# A minibinder against a Streptomyces protein phosphatase 2C domain-containing protein

The target was a protein phosphatase 2C domain-containing protein from an unclassified Streptomyces.

Target sequence: MPDTVLEGGRFGGSTLRAVSQRGDSARYRGEARRDALLVKRFGAGEDGIVLVATATGARACPEAHRAATEAVRSIAAAVGRSHRRLADDIRAARRGDLKSGLHRLTDRTLGRLRAAAAERGLAPEEYTASLRCLLLPTDAQCRTRVFFGAGEGGLFRLRGGELRDIEPEVPTDGQPRSGPEAGALTLDPGIGRPPSPYAPVEEPRREPFRFHASIARSGDVLLLCGTGLAEPLRGSPPLASRLAEEWSAPEPPGLAAFLATSQTRVKGYADDRTLAAVWER

Starting binder: MTEEEKVEKFLEEHEDEFYELLKEFGAENELEVALMLFYSFAHDNGLQISDDVYGYIKDLIKELIKEYKGR

Predicted structure:
Amino acid sequence: MPDTVLEGGRFGGSTLRAVSQRGDSARYRGEARRDALLVKRFGAGEDGIVLVATATGARACPEAHRAATEAVRSIAAAVGRSHRRLADDIRAARRGDLKSGLHRLTDRTLGRLRAAAAERGLAPEEYTASLRCLLLPTDAQCRTRVFFGAGEGGLFRLRGGELRDIEPEVPTDGQPRSGPEAGALTLDPGIGRPPSPYAPVEEPRREPFRFHASIARSGDVLLLCGTGLAEPLRGSPPLASRLAEEWSAPEPPGLAAFLATSQTRVKGYADDRTLAAVWER
Amino acid sequence: MTEEEKVEKFLEEHEDEFYELLKEFGAENELEVALMLFYSFAHDNGLQISDDVYGYIKDLIKELIKEYKGR
């Protein structure tokens, strides 16, 4: 298992850099990276899309990297089969159709992980991964960048020297349906009644679907990352300032410089790091 | 505050800037593009809006465009 995966390329005049790197925590334990990264181009021109797919296997998962790898491969296959429709929906600004379609593809992918868990004799939480993606149209006239997925991580934008957290919130107003109360009655083994040998069917806790269509402006840097970078970015102002400083340069960094910046150590943070950044012209 | 009221207040505070963005992106004549730009613009300014009010926002943006074109 390689410790580091590094990707780079151009699309529609913009520049992509992506990396997935094993953290010190996994290195210390002699474990593989639990993160996965896939960058793939489908088609070209008006119909083309670059997919950036990131996944982080659950920490309790014995085969975390395999779950993450399966997730990114499965969503890539689904996006690939639908890429002309997705490109057309993005170009035509059909936000509702786009969101609904990506939600279905995401649910199907995560459902395949649940099925794979069952085949392996594992509980669903023992073979699962977050899945967080960007769709980047290859059409140079299209400025829409689509984020979608499920699970924790970060979505940030650097504009005018300011790195801003633009992670879409999940609905929590009067409708905290994404919370721990999944709508099913939770059996409480309270005083005076025997515990049920089995609870009523309660849907497994699923991470809510997340979606954001970001409109790029010249000079933007859009950053998608897993929790291994999102947590230190939110918790360490010096790290956020360094990224803002180094990635605001007029030219995108080369791969070596990008990797070096992405490896900036922050004390207390030792997880795998997976990120993708897009420099907009 | 309801989501509708939040959107109305946001537009009262930002409509000149938003219309300038519509012009910059050439979106005055493409309502669905204008709506996608509005969601992105609102998000950029700290307002995240659910899809439950999509139709309401569509009507507001349509009226805003009509008003600004009549100037």
């Amino acid at each position: 298992m390689p410790d580091t995966v590094l990707e780079g390329g151009r699309f529609g005049g913009s520049t992509l850099r992506a990396v997935s790197q094993r953290g010190d925590s996994a290195r210390y334990r002699g474990e593989a990276r639990r993160d996965a990264l896939l960058v793939k181009r489908f088609g070209a021109g008006e119909d083309g899309i670059v997919l950036v797919a990131t996944a982080t296997g659950a920490r309790a998962c014995p085969e975390a990297h395999r779950a993450a790898t399966e997730a990114v491969r499965s969503i890539a296959a689904a996006v690939g089969r639908s890429h002309r429709r997705l490109a057309d929906d993005i170009r035509a600004a059909r936000r509702g159709d786009l969101k609904s379609g990506l939600h279905r593809l995401t649910d199907r992918t995560l459902g395949r992980l649940r099925a794979a868990a069952a085949e392996r004799g594992l509980a669903p939480e023992e073979y699962t991964a977050s899945l967080r993606c960007l769709l980047l149209p290859t059409d140079a006239q299209c400025r829409t960048r689509v984020f979608f997925g499920a699970g924790e991580g970060g979505l940030f934008r650097l504009r005018g020297g300011e790195l801003r957290d633009i992670e879409p919130e999940v609905p929590t107003d009067g409708q905290p349906r994404s919370g721990p109360e999944a709508g099913a009655l939770t059996l409480d083994p309270g005083i005076g009644r025997p515990p049920s040998p089995y609870a009523p069917v309660e849907e497994p806790r699923r991470e809510p679907f997340r979606f954001h269509a970001s409109i790029a402006r010249s000079g933007d840097v859009l950053l998608l990352c897993g929790t291994g970078l999102a947590e230190p970015l939110r918790g360490s102002p010096p790290l956020a300032s360094r990224l803002a400083e180094e990635w605001s340069a007029p030219e995108p960094p080369g791969l070596a410089a990008f990797l070096a910046t992405s490896q900036t150590r922050v004390k207390g943070y030792a997880d795998d790091r997976t990120l993708a950044a897009v420099w907009e012209r | 505050m309801t989501e509708e009221e939040k959107v109305e207040k946001f537009l009262e505070e930002h409509e000149d800037e938003f219309y300038e963005l519509l012009k910059e992106f050439g979106a005055e004549n493409e309502l669905e593009v204008a709506l996608m730009l509005f969601y992105s613009f609102a998000h950029d300014n700290g307002l995240q809006i659910s899809d439950d009010v999509y139709g309401y926002i569509k009507d507001l943006i349509k009226e805003l465009i009509k008003e600004y074109k009549g100037r």

Binding was never measured; all structures and outcomes here were computed predictions.

## Helices 1 and 2

The first candidate changed leucine 21 to alanine in binder helix 1, where the leucine lay against target Arg217. Upon this edit, the complex was predicted to form far less readily. Alanine hardly reached Arg217, and binder Asp44 lost its salt bridge to that arginine, suggesting that leucine had helped position it.

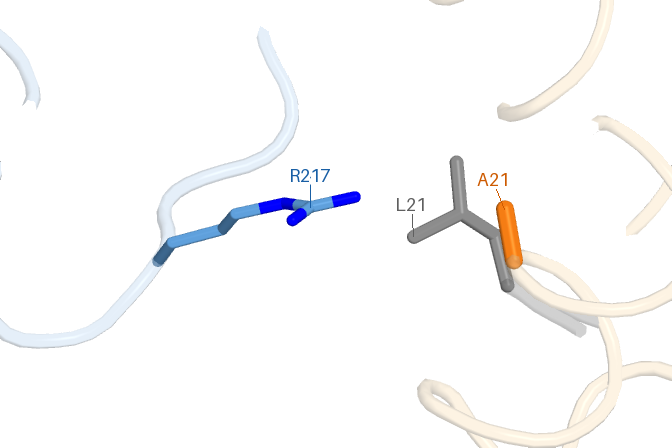
Leucine 21 to alanine beside target Arg217, with the old side chain gray, the new one orange and the target blue. In every panel, a dashed line is a polar contact in that particular model; only those that persist from model to model count as bonds in the text.

In helix 2, glutamate 32 to glycine removed a side chain that only grazed target Ala92 and Ala93. The edit severely compromised predicted affinity. The binder could no longer be placed reliably, perhaps because it had lost a useful charge or glycine had loosened the helix.

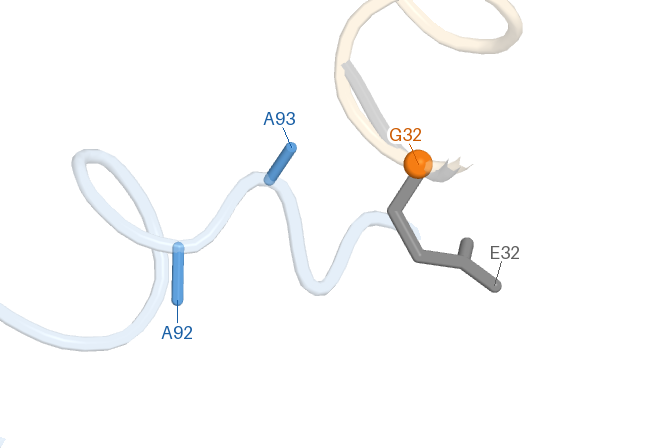
Glutamate 32 to glycine, overlaid on the earlier pose near target Ala92 and Ala93.

Tyrosine 39 to tryptophan enlarged a helix 2 ring resting on target Arg95. Modelled recognition of the target was poorer than in the working design. Tryptophan still met Arg95, but binder Asp44 lost its bridge to target Arg217, so the larger ring may have shifted the helix.

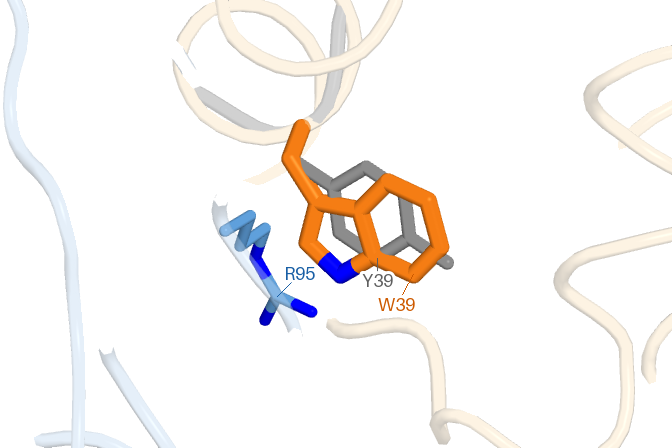
Tyrosine 39 to tryptophan beside target Arg95.

Leucine 37 to phenylalanine put an aromatic ring where helix 2 touched target Ile215. The predicted interface became weaker. The ring kept that contact, but binder Phe25 and Met36 lost theirs with Ile215, and binder Asp44 lost its bridge to target Arg217. Phenylalanine probably crowded its neighbours.

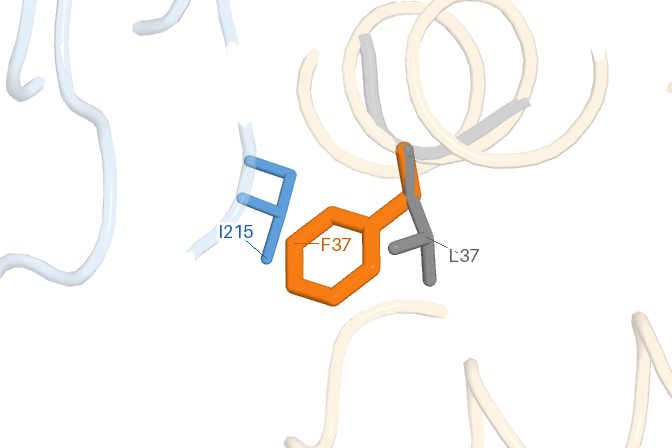
Leucine 37 to phenylalanine beside target Ile215.

Histidine 43 to tyrosine replaced a helix 2 residue that hydrogen-bonded to the backbone of target Ile166 and nestled against Ile166 and His212. This candidate was predicted to fall far short of the working design. No dependable binding geometry emerged; the longer tyrosine plausibly could not reproduce histidine's backbone bond.

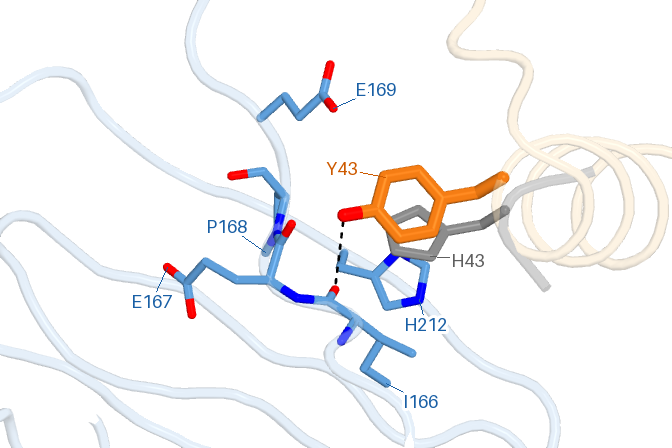
Histidine 43 to tyrosine near target Ile166, Pro168 and His212.

Leucine 37 to histidine set a small polar ring at the contact with target Ile215. Upon this edit, the modelled complex formed more readily, and the candidate became the working design. Histidine still touched Ile215, while binder Leu21 left target Arg217 and binder Met36 left target Ala213 and Ile215. These contacts did not explain the gain, though histidine may have fitted more easily than phenylalanine.

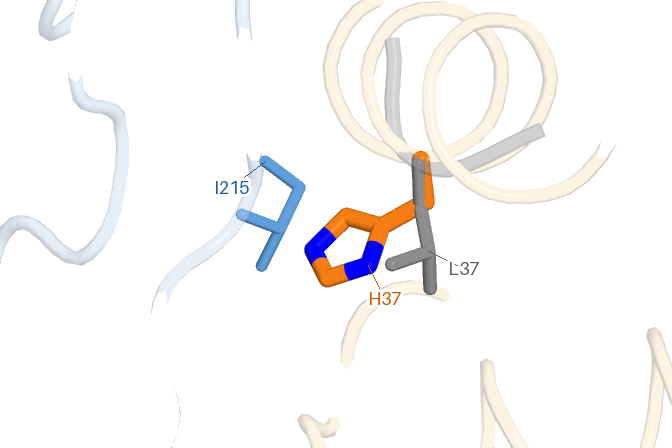
Leucine 37 to histidine beside target Ile215.

With His37 in place, glutamate 32 to proline altered the binder's glancing contact with target Ala92 and Ala93. The edit cut predicted affinity sharply. Proline brushed the same alanines, so the contacts offered no explanation. Like glycine, however, it removed a negative charge and tends to disturb helices.

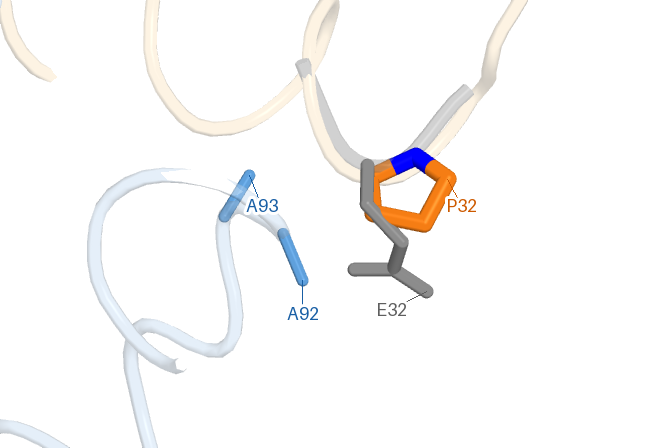
Glutamate 32 to proline near target Ala92 and Ala93.

## Helix 2 along the target's Ile215 strand and Arg95 region

Serine 40 to aspartate changed a binder residue that touched target Ile215 and hydrogen-bonded to its backbone. Predicted recognition improved over the working design, and the edit was kept. Aspartate preserved both interactions, added a hydrogen bond to target His212 and lay against Ser214. Its branched carboxylate probably engaged more of the strand than a hydroxyl could.

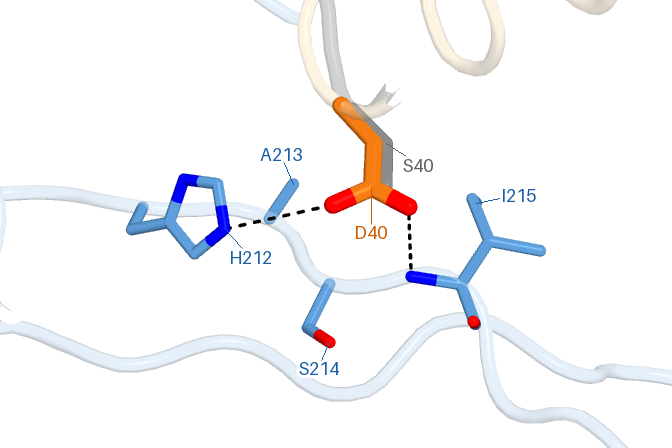
Serine 40 to aspartate along target His212, Ala213, Ser214 and Ile215.

Glutamate 32 to aspartate shortened a binder side chain that by now rested on target Ala93. The computed interface became stronger, and Asp32 joined His37 and Asp40 in the working design. Aspartate only skimmed Ala92 and Ala93, so added contact was not the explanation. Keeping the charge on a shorter, less mobile side chain may have helped.

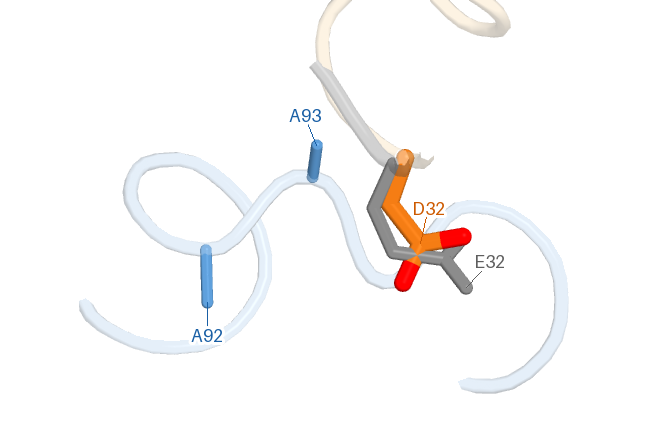
Glutamate 32 to aspartate near target Ala92 and Ala93.

Tyrosine 39 to aspartate exchanged the binder's ring on target Arg95 for an acid. This candidate greatly underperformed the working design in predicted binding. Aspartate formed a salt bridge with Arg95, but one that binder Glu24 had by then made with target Arg217 disappeared. Together with the tryptophan result, this suggested that a tyrosine-sized ring mattered more here than charge pairing.

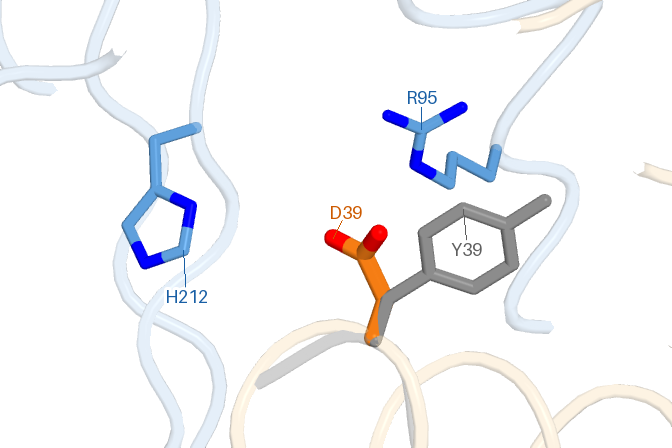
Tyrosine 39 to aspartate near target Arg95 and His212.

Histidine 37 to tyrosine enlarged the binder's ring against target Ile215. With this edit, the complex was expected to form less readily. Tyrosine kept the contact, but binder Phe25 lost Ile215, as it had with phenylalanine, again suggesting crowding. Binder Glu24 also lost its bridge to target Arg217, and binder Gln48 came away from target Pro168.

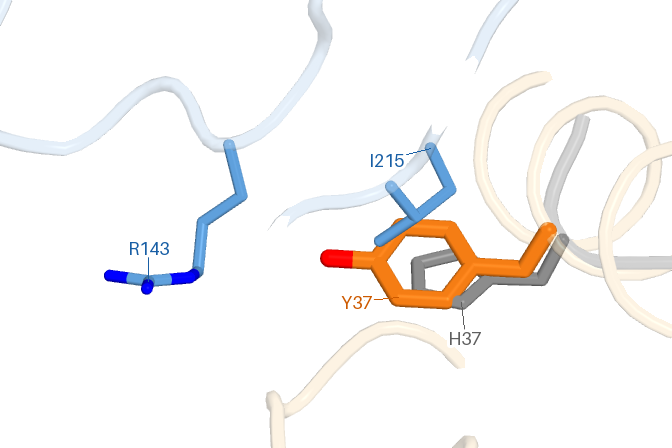
Histidine 37 to tyrosine near target Arg143 and Ile215.

Methionine 36 to tyrosine replaced a flexible helix 2 side chain lying among target Ala93, Arg95 and Ala213. The edit greatly reduced predicted affinity. Tyrosine retained those partners and also reached target Thr144, so lost packing did not account for the drop. A rigid, hydroxyl-tipped ring may have conformed to the site less well.

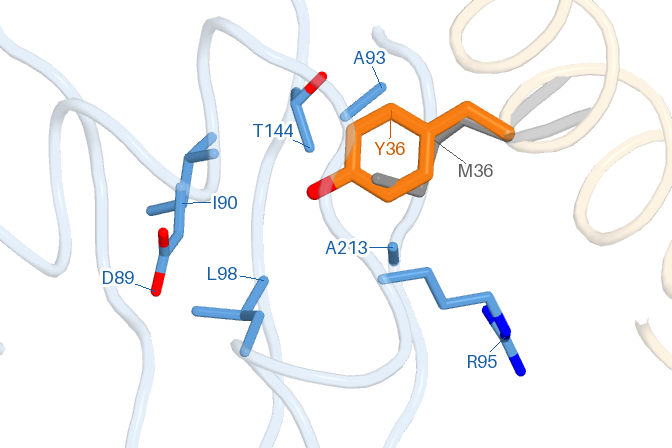
Methionine 36 to tyrosine among target residues including Ala93, Arg95, Thr144 and Ala213.

## The loop after helix 2

Glutamine 48 to lysine changed a binder loop residue that lay against target Pro168 and Glu169 and hydrogen-bonded to the Glu169 backbone. Modelled recognition was far poorer than in the working design. Lysine kept only the packing against Glu169, and binder Glu24 lost its bridge to target Arg217. A positive charge beside a glutamate apparently could not replace the amide's backbone bond.

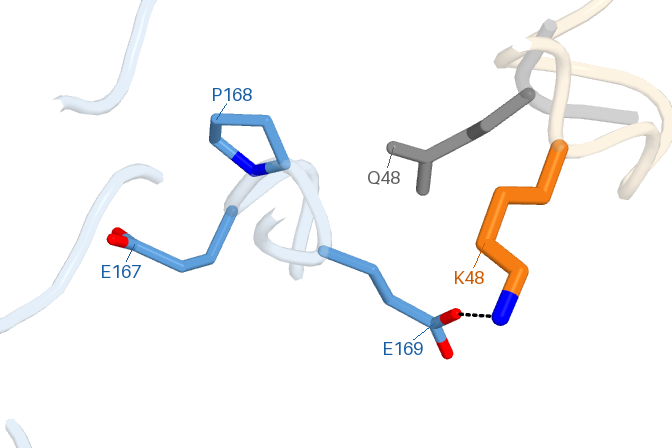
Glutamine 48 to lysine beside target Glu167, Pro168 and Glu169.

## The edge at target Ala93 and outlying helix 1

Valine 33 to lysine introduced a charge where helix 2 touched target Ala93. The predicted interface became neither clearly stronger nor weaker, and valine stayed. Lysine still met Ala93, its hydrocarbon stem presumably standing in for valine.

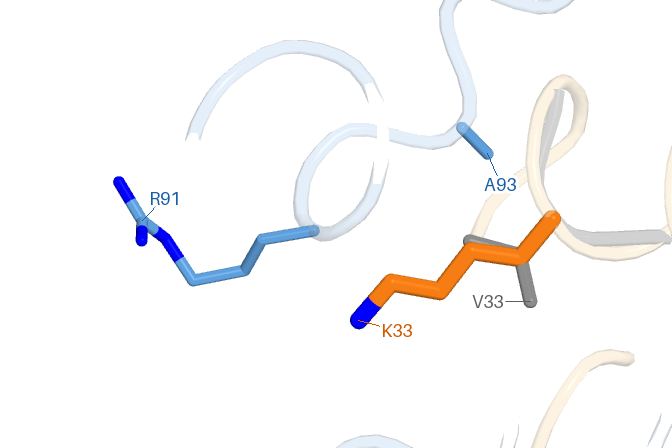
Valine 33 to lysine near target Arg91 and Ala93.

Glutamate 4 to lysine reversed a helix 1 charge that had no lasting contact with the target. This candidate roughly matched the working design in predicted binding and was not carried forward. Lysine found no steady partner either, probably being too far from the interface to matter.

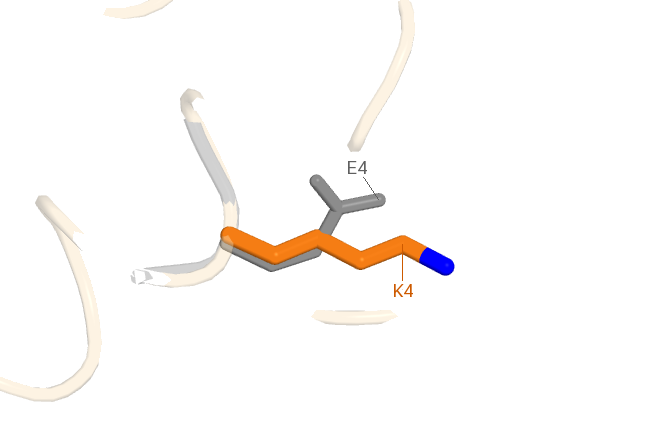
Glutamate 4 to lysine, with no target residue near enough to draw.

Aspartate 32 to isoleucine placed a hydrophobic side chain where the binder skimmed target Ala92 and Ala93. Upon this edit, the complex was predicted to form much less readily. Isoleucine settled against Ala93, but binder Glu24 lost its bridge to target Arg217, and binder Gln48 lost both its contact with target Pro168 and its bond to the Glu169 backbone. Every uncharged replacement at position 32 had fared much worse, suggesting that the acid mattered, perhaps through longer-range attraction to this arginine-rich stretch of the target.

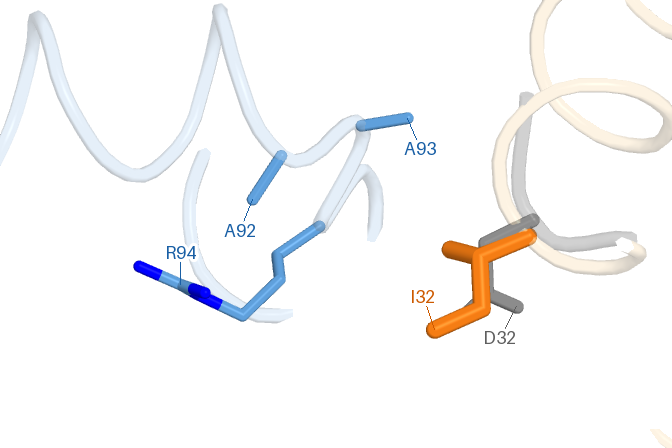
Aspartate 32 to isoleucine near target Ala92, Ala93 and Arg94.

## The whole interface

The best design combined leucine 37 to histidine, serine 40 to aspartate and glutamate 32 to aspartate. It was predicted to bind far better than the starting binder, with a confidently modelled interface.

Final binder: MTEEEKVEKFLEEHEDEFYELLKEFGAENELDVALMHFYDFAHDNGLQISDDVYGYIKDLIKELIKEYKGR

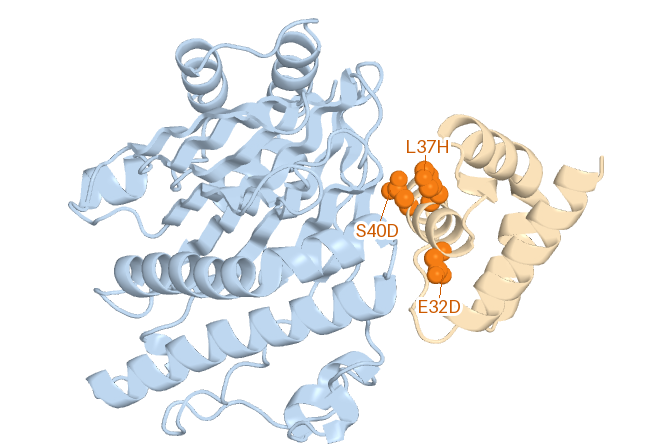
The final complex, with the target pale blue, the binder pale orange and the changed side chains as orange spheres.

The predictions favored a binder whose helix 2 and following loop hydrogen-bonded to the target's backbone: Asp40 to target Ile215, His43 to target Ile166, Asp44 to target Arg164 and Gln48 to target Glu169. Binder acids also paired with the target's basic residues, Glu24 with Arg217, Asp44 with Arg157 and Arg159, and Asp51 with Arg95 and Lys99, although none of these three acids was edited.

For packing, they favored flexible methionine at binder position 36, tyrosine at 39 against target Arg95, and compact histidine at 37, which left binder Phe25 in contact with target Ile215. Position 32 did best with a short acid despite scarcely touching the target, and leucine was preferred to alanine at 21 in the starting design. Positions 4 and 33 tolerated lysine.

The predictions argued against bulkier aromatic side chains at binder positions 36, 37, 39 and 43, against removing the charge at 32, and against trading the ring at 39 or the amide at 48 for a seemingly complementary charge.